Designing a minibinder against Campylobacter jejuni ATP synthase subunit delta

The target is ATP synthase subunit delta from Campylobacter jejuni: MENIIARRYAKAIASRADINDFYQNLCILNSAFVLPKFKNIIESNEIKKERKMEFLDSFFDIKNSSFQNFLRLLIENSRLECIPQIVKELERQKAFKENIFVGIVYSKEKLSQENLKDLEVKLNKKFDANIKLNNKISQDDSVKIELEELGYELSFSMKALQNKLNEYILKII

The starting binder: MSKLKLTPEQRKRIEEGRKFALGMIKILEGLLKFFEVSDEEKEEINKKIKKYKDFADNAEKYPDFTKKEFNVLMKLL

The predicted pose of the binder on its target:
Amino acid sequence: MENIIARRYAKAIASRADINDFYQNLCILNSAFVLPKFKNIIESNEIKKERKMEFLDSFFDIKNSSFQNFLRLLIENSRLECIPQIVKELERQKAFKENIFVGIVYSKEKLSQENLKDLEVKLNKKFDANIKLNNKISQDDSVKIELEELGYELSFSMKALQNKLNEYILKII
Amino acid sequence: MSKLKLTPEQRKRIEEGRKFALGMIKILEGLLKFFEVSDEEKEEINKKIKKYKDFADNAEKYPDFTKKEFNVLMKLL
């Protein structure tokens, strides 16, 4: 399925420090697919890979050699046609990261603002997200964190949190 | 509207929009340079180049365009 291949390419570049440059360049190329001439050239098996490479290289500054290497990889594997799906996948991942996710922390006693903030900071780092925690009282002696939209649940003892085993608990988050 | 009323975020979006339009112009010019096009295709490509140049010259009029909205608008051009 083309979506699986596009997801692999998107995953391979998603953690790069220069991902915004990759995304911007890919968006330009993606928009060009509405041009029938461009689409026909990119998808043609009759145009040599070297010719496609010369054409695409002419658009972008040589300074971003990593992006040009990515384009060469797509050309060599005959995957230029995946660019629209790669862009869609990067946009999906970006929208997921920028969403605020509300989580619930269940505890027998109300947590201090310091403990809640520490949990939020670690969860935000773990998920690279914008998580807000609401504390709710429960009858269970354990502290339970639920992030339903992320499919994550963790439970630990209130005693561990209160006895400054915080580094241990936040390590397993 | 005056450029002096623009926030830093709006100025960044305007420059991103200009950069995007200029990138599309380079692609369109590349089609004319690297491949044979019919007279009809050439006229259509040159018309699109003009539309992107006009957008780039007037980019400050669109300070709140997101990249998504820009892509939609540019597909219509």
């Amino acid at each position: 399925m083309e979506n699986i291949i596009a997801r692999r390419y998107a995953k391979a570049i998603a953690s790069r420090a220069d991902i915004n440059d990759f995304y911007q360049n890919l968006c330009i190329l993606n928009s060009a697919f509405v041009l029938p001439k461009f689409k026909n050239i990119i998808e043609s098996n009759e145009i040599k890979k070297e010719r496609k490479m010369e054409f695409l290289d002419s658009f972008f500054d040589i300074k971003n050699s990593s992006f040009q290497n990515f384009l060469r990889l797509l050309i060599e594997n005959s995957r230029l046609e995946c660019i629209p799906q790669i862009v869609k996948e990067l946009e999906r991942q970006k929208a997921f990261k920028e969403n605020i996710f509300v989580g619930i922390v269940y505890s027998k006693e109300k947590l201090s603002q310091e403990n809640l903030k520490d949990l939020e900071v670690k969860l935000n780092k773990k998920f690279d997200a914008n998580i807000k925690l609401n504390n709710k009282i429960s009858q269970d002696d354990s502290v339970k964190i639920e992030l339903e939209e992320l499919g994550y649940e963790l439970s630990f003892s209130m005693k561990a949190l209160q006895n400054k085993l915080n580094e241990y608990i936040l390590k397993i988050i | 509207m005056s450029k002096l009323k623009l926030t830093p975020e709006q100025r960044k979006r305007i420059e991103e929009g200009r950069k995007f339009a200029l990138g599309m112009i380079k692609i369109l010019e590349g089609l004319l340079k690297f491949f044979e096009v019919s007279d009809e295709e050439k006229e259509e490509i040159n018309k699109k180049i003009k539309k992107y140049k006009d957008f780039a010259d007037n980019a400050e009029k669109y300070p709140d365009f997101t990249k998504k909205e820009f892509n939609v608008l540019m597909k219509l051009l």

All structures and outcomes here are computed predictions, and none has been confirmed by experiment.

1. What does Glu9Leu do in the binder's first helix, where the glutamate has no steady contact with the target? Result: The mutant comes out ahead in the prediction and becomes the working design. Leu9 settles against target Phe101 and Leu150, and binder Pro8 now meets target Glu149. A nonpolar side chain probably suits this greasy patch better than a charged one.

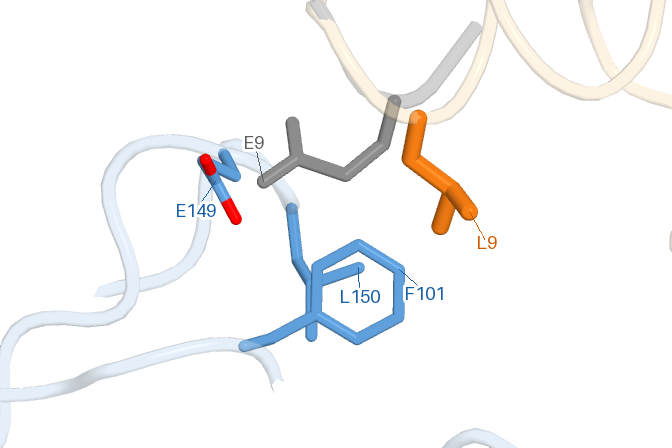
Glu9Leu near target Phe101, Glu149 and Leu150, with the old binder laid onto the new pose; in close-ups the old side chain is gray, the new one orange and target residues blue. These views use one predicted model apiece and draw its polar contacts as dashes; the text goes by what most predictions agree on, which may be fewer bonds.

2. Binder Lys26, in helix 1, lies against target Phe59. How does Lys26Arg fare? Result: The prediction is about level, so the working design stays. Arg26 keeps the contact, probably because both residues offer a long stem to the ring. Gains elsewhere, including a backbone hydrogen bond from binder Leu9 to target Glu149, bring no clear advantage.

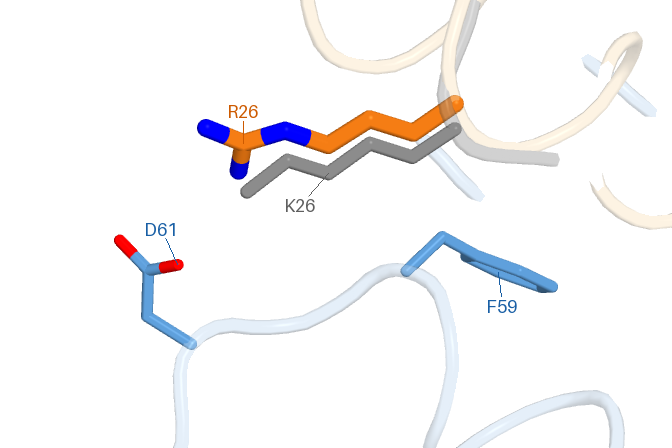
Lys26Arg beside target Phe59 and Asp61.

3. What about Ile27Arg, where helix 1 nestles among target Ile28, Leu29, Ala32, Phe38 and Phe59? Result: It falls far behind in the prediction and is dropped. The binder cannot be placed with confidence. Burying a long, charged side chain in this hydrophobic pocket is probably too costly.

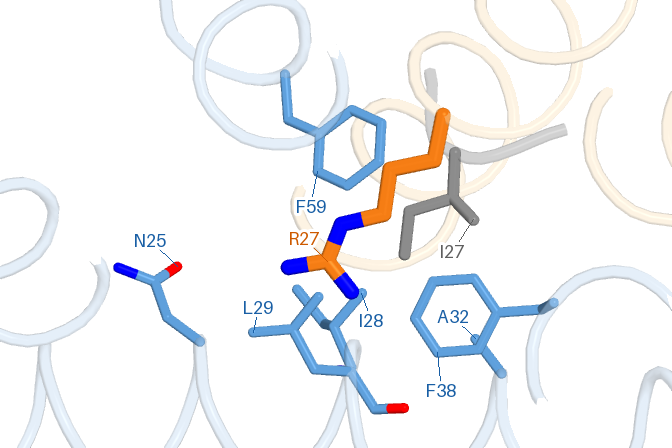
Ile27Arg laid onto the earlier pose, among target Asn25, Ile28, Leu29, Ala32, Phe38 and Phe59.

4. Binder Glu41, in helix 2, only grazes target Lys37. Does Glu41Gln matter? Result: The mutant comes out behind and is set aside. Gln41 has no steady target contact. Glutamine is similar in size but neutral, so the loss may reflect a missing attraction to the lysine.

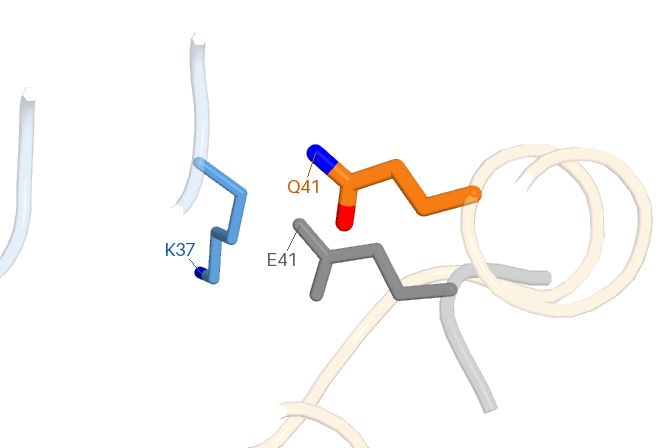
Glu41Gln near target Lys37.

5. In helix 1, binder Glu16 shares a backbone hydrogen bond with target Gln24. What follows from Glu16Asp? Result: The prediction hardly moves, and the working design is unchanged. Asp16 only brushes Gln24, while binder Arg13 gains a hydrogen bond to the backbone of target Phe127. A shorter acid seems tolerable here.

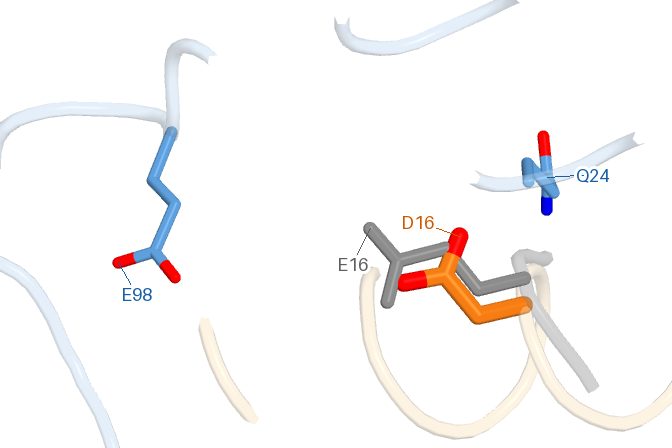
Glu16Asp with target Gln24 and Glu98.

6. What happens with Arg13Gln and Glu16Lys in helix 1, plus Glu41Asn in helix 2? The original residues respectively skim target Asp128, hydrogen-bond to target Gln24 and graze target Lys37. Result: This mutant lands far behind and is discarded. No reliable pose emerges. Removing the charge at 41 may contribute, as in mutant 4, but the three effects cannot be separated.

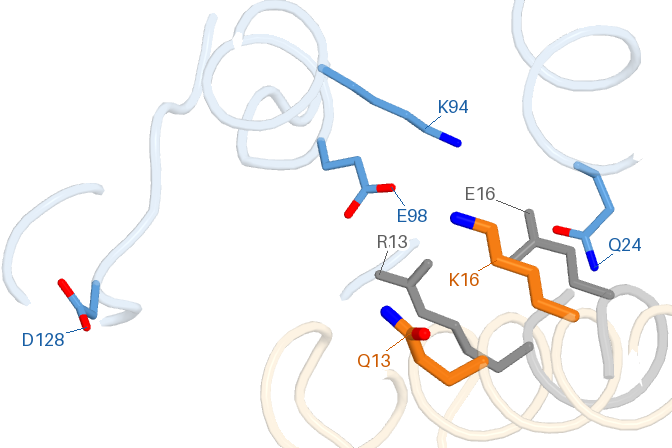
Glu16Lys and Arg13Gln near target Gln24, Lys94, Glu98 and Asp128.

7. How does Ile27Trp do in the pocket where the isoleucine meets target Ile28, Leu29, Ala32, Phe38 and Phe59? Result: The prediction puts it far behind, and Ile27 stays. The binder adopts a different pose, with Trp27 against target Ile28, Phe59 and Phe60 and hydrogen-bonded to Ser31 and the Ile28 backbone. The ring is probably too bulky for the original fit.

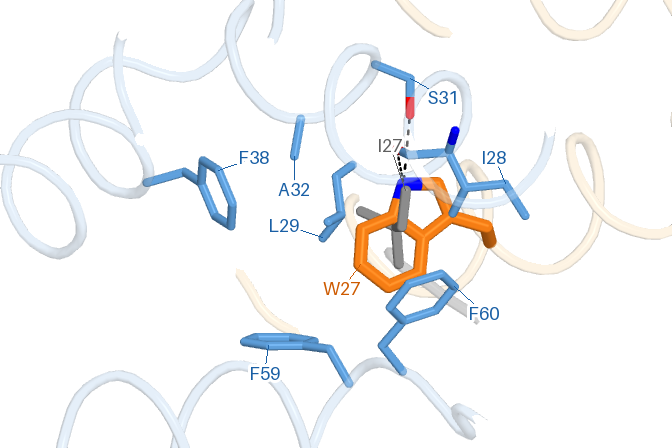
Ile27Trp among target Ile28, Leu29, Ser31, Ala32, Phe38, Phe59 and Phe60.

8. What do Arg13Tyr, Gly23Glu and Leu28His do together in helix 1? Arg13 and Gly23 lightly touch target Asp128 and Ile28, respectively, and Leu28 rests on target Leu35. Result: The combination comes out behind and is not kept. In a different pose, Tyr13 reaches target Leu161 and Leu165, Glu23 presses on Ile28, and His28 still meets Leu35. Polar groups beside nonpolar target residues may be unwelcome, though no single mutation can be blamed.

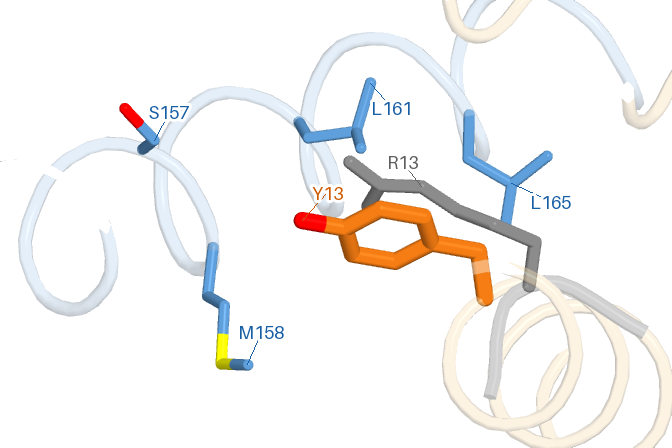
Arg13Tyr near target Ser157, Met158, Leu161 and Leu165, with the old binder laid onto the new pose.

9. What of Glu16Pro and Leu28Phe in helix 1, with Val37Glu in the following loop? The original residues meet target Gln24, Leu35 and Lys37, respectively. Result: Far behind in the prediction, the mutant is abandoned. Pro16 and Phe28 keep their partners and Glu37 forms a salt bridge with Lys37, but the pose shifts and binder Pro8 and Leu9 lose their contacts. Proline may distort the helix, although it is not tested alone.

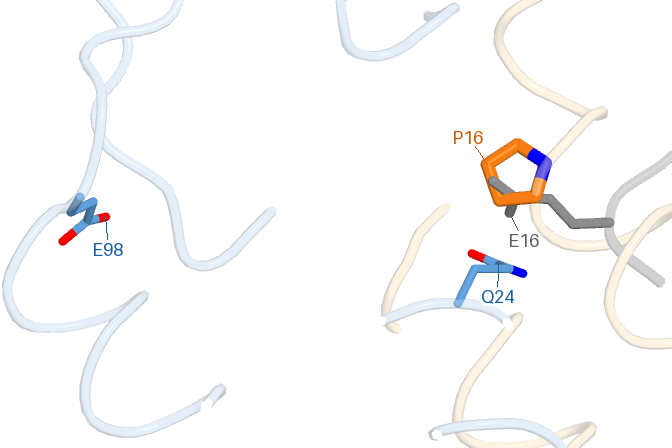
Glu16Pro with target Gln24 and Glu98.

10. How do Leu9Glu, Lys48Glu and Lys68Asp fare, one in each binder helix? Leu9 contacts target Phe101 and Leu150, Lys48 leans on target Leu35, and Lys68 has no steady partner. Result: They come out behind, leaving the working design as it is. Glu9 and binder Pro8 lose their contacts, Glu48 just grazes Leu35, and Asp68 remains unengaged. Undoing mutant 1 probably explains at least part of the decline.

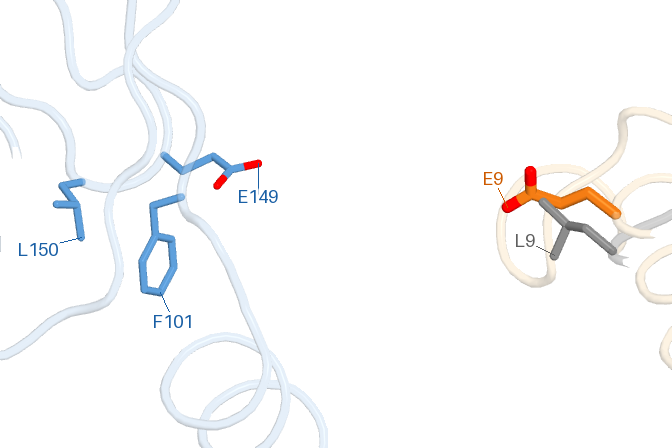
Leu9Glu near target Phe101, Glu149 and Leu150.

11. Around the end of helix 1, what do Leu31Ile, Phe34His and Phe35Lys do? Leu31 contacts target Lys37, Phe38 and Phe55. Phe34 lies against target Arg51, Glu54, Phe55 and Ser58, with a backbone hydrogen bond to Arg51, and loop residue Phe35 meets target Ile41, Ile47, Arg51 and Phe55. Result: The mutant trails in the prediction and is passed over. Ile31 loses Phe55, His34 touches only Ile41, and Lys35 has no steady contact. The likely cost is lost hydrophobic cover around target Phe55.

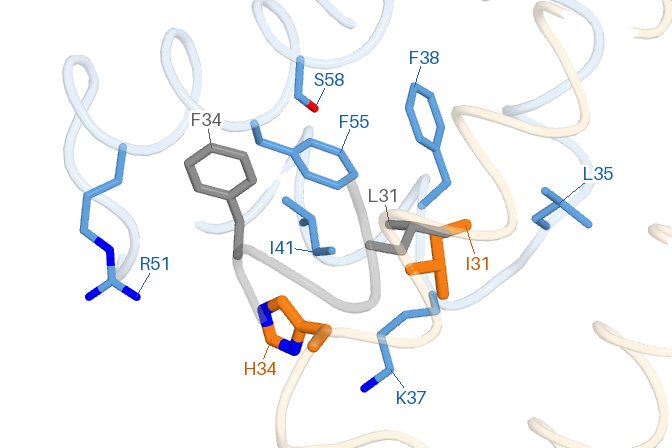
Leu31Ile and Phe34His among target Leu35, Lys37, Phe38, Ile41, Arg51, Phe55 and Ser58.

12. What comes of Glu16Arg and Ile27Glu in helix 1, with Lys75Arg in helix 3? Glu16 bonds to target Gln24, Ile27 fills the hydrophobic pocket, and Lys75 skims target Ser31. Result: The prediction leaves this mutant far behind, and it is dropped. Its placement is uncertain. A buried charge at 27 is the leading suspect, given mutant 3, but the other mutations may contribute.

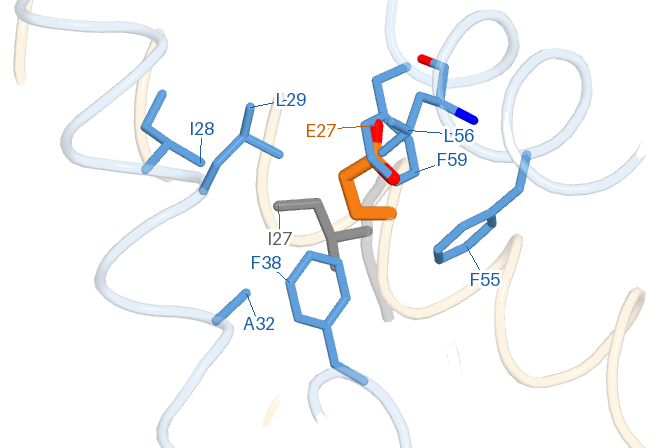
Ile27Glu laid onto the earlier pose, among target Ile28, Leu29, Ala32, Phe38, Phe55, Leu56 and Phe59.

13. How does helix 1 respond to Lys19Arg, Lys26Arg and Ile27Val? Lys19 forms a salt bridge with target Asp21 and touches Gln24, Lys26 lies on target Phe59, and Ile27 occupies the pocket. Result: The mutant comes out ahead, and all three mutations enter the working design. Arg19 keeps its contacts and adds hydrogen bonds to target Asn25 and the Asp21 backbone. Arg26 stays on Phe59, while the smaller, still nonpolar Val27 retains Ala32, Phe38 and Phe59. Lys26Arg alone made little difference, so the gain may come from position 19, position 27 or the combination.

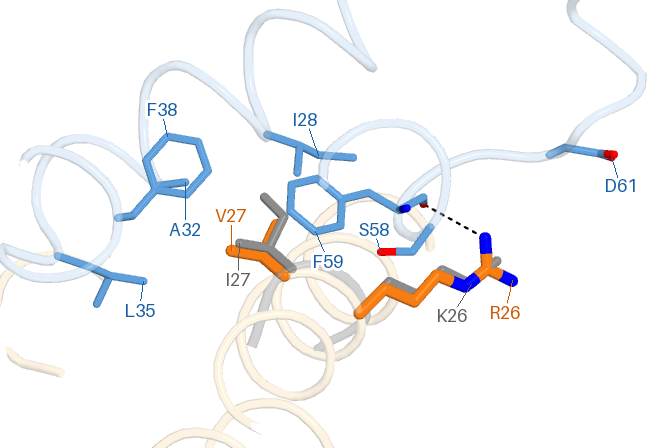
Ile27Val and Lys26Arg with target Ile28, Ala32, Leu35, Phe38, Ser58, Phe59 and Asp61.

14. What about Phe20Leu in helix 1, with Lys67Ser and Lys75Met in helix 3? Phe20 rests on target Ile28 and Ser31, Lys67 brushes target Tyr23, Cys27 and Glu91, and Lys75 now has no steady partner. Result: This set moves ahead in the prediction and becomes the working design. Leu20 sits against Cys27 and Ile28, Ser67 makes only glancing contact, and Met75 stays unengaged. Binder Met24 gains target Ala32 and Leu35, and binder Lys68 gains Glu91, although Leu9 loses its patch. Smaller side chains may let the helices settle closer, but the credit cannot be divided.

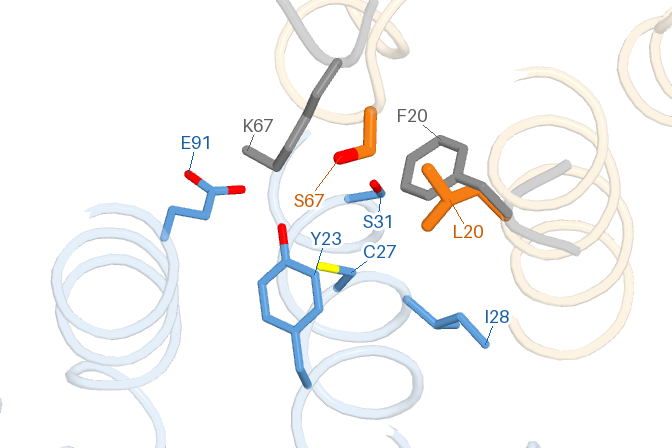
Phe20Leu and Lys67Ser near target Tyr23, Cys27, Ile28, Ser31 and Glu91.

15. What is the effect of Met24Tyr and Phe34Asp in helix 1, plus Asn71Ile in helix 3? Met24 contacts target Ser31, Ala32 and Leu35, Phe34 covers target Arg51, Glu54, Phe55 and Ser58, and Asn71 meets target Ser31 and Val34. Result: The mutant comes out far behind and is not adopted. Tyr24 keeps the same partners, but Asp34 retains only the backbone hydrogen bond to Arg51, and Ile71 loses contact. Removing the phenyl ring plausibly hurts, as it may have in mutant 11.

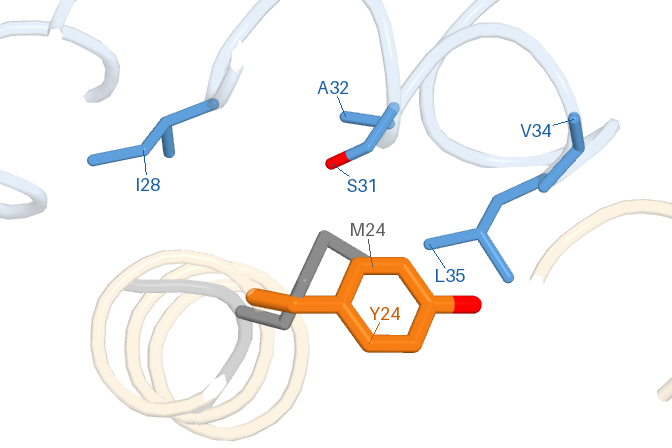
Met24Tyr among target Ile28, Ser31, Ala32, Val34 and Leu35.

16. How do Arg26Leu and Leu28Gln in helix 1 fare with Lys68Arg in helix 3? Arg26 lies on target Phe59 and forms a salt bridge with Asp61, Leu28 contacts target Leu35, and Lys68 meets target Glu91. Result: They finish far behind in the prediction, and the working design stands. The pose shifts: Leu26 only skims its partners, Gln28 trades Leu35 for a faint touch on target Ser31, and Arg68 moves to target Ala95. Losing both the salt bridge and a hydrophobic contact is a likely cause.

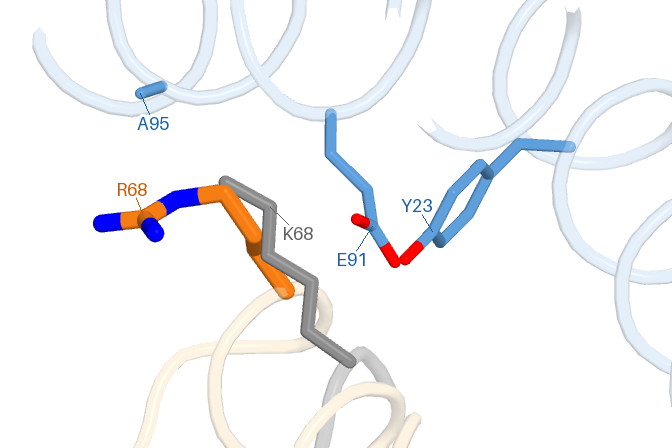
Lys68Arg near target Tyr23, Glu91 and Ala95.

The best design overall is mutant 14, which carries Glu9Leu, Lys19Arg, Phe20Leu, Lys26Arg, Ile27Val, Lys67Ser and Lys75Met. It comes out far ahead of the start, with a confidently predicted interface.

Its sequence: MSKLKLTPLQRKRIEEGRRLALGMIRVLEGLLKFFEVSDEEKEEINKKIKKYKDFADNAEKYPDFTSKEFNVLMMLL

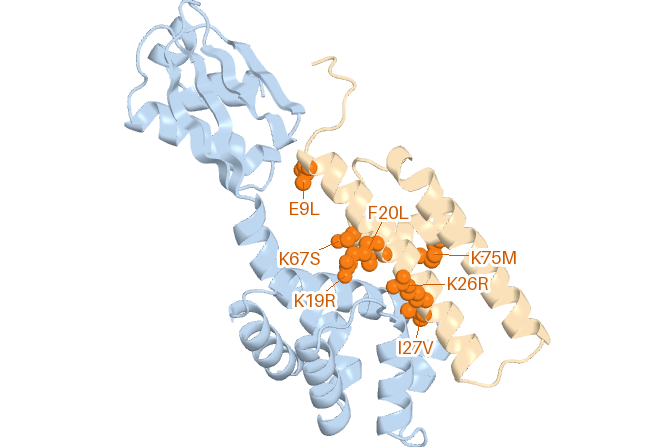
The final complex, with the target pale blue, the binder pale orange and side chains that differ from the start as orange spheres.

What does this target want from a binder? The predictions favor a hydrophobic face along helix 1 and the following loop. Leu20, Met24 and Leu28 cover the target from Cys27 to Leu35, a compact nonpolar residue at 27 fits beside target Ala32, Phe38 and Phe59, and Leu31, Phe34 and Phe35 surround target Phe55. At the edges, the best design places Arg19 by target Gln24, Arg26 by target Asp61 and Lys12 by target Glu98, while helix 3 adds Lys68 against target Glu91 and Asn71 against target Ser31 and Val34. The predictions also prefer an acid at 41 and leucine over glutamate at 9, though the leucine's contacts do not persist. They argue most clearly against charge or great bulk at 27 and, from combined mutants only, against polar replacements at 28, 34 and 35 or proline within helix 1.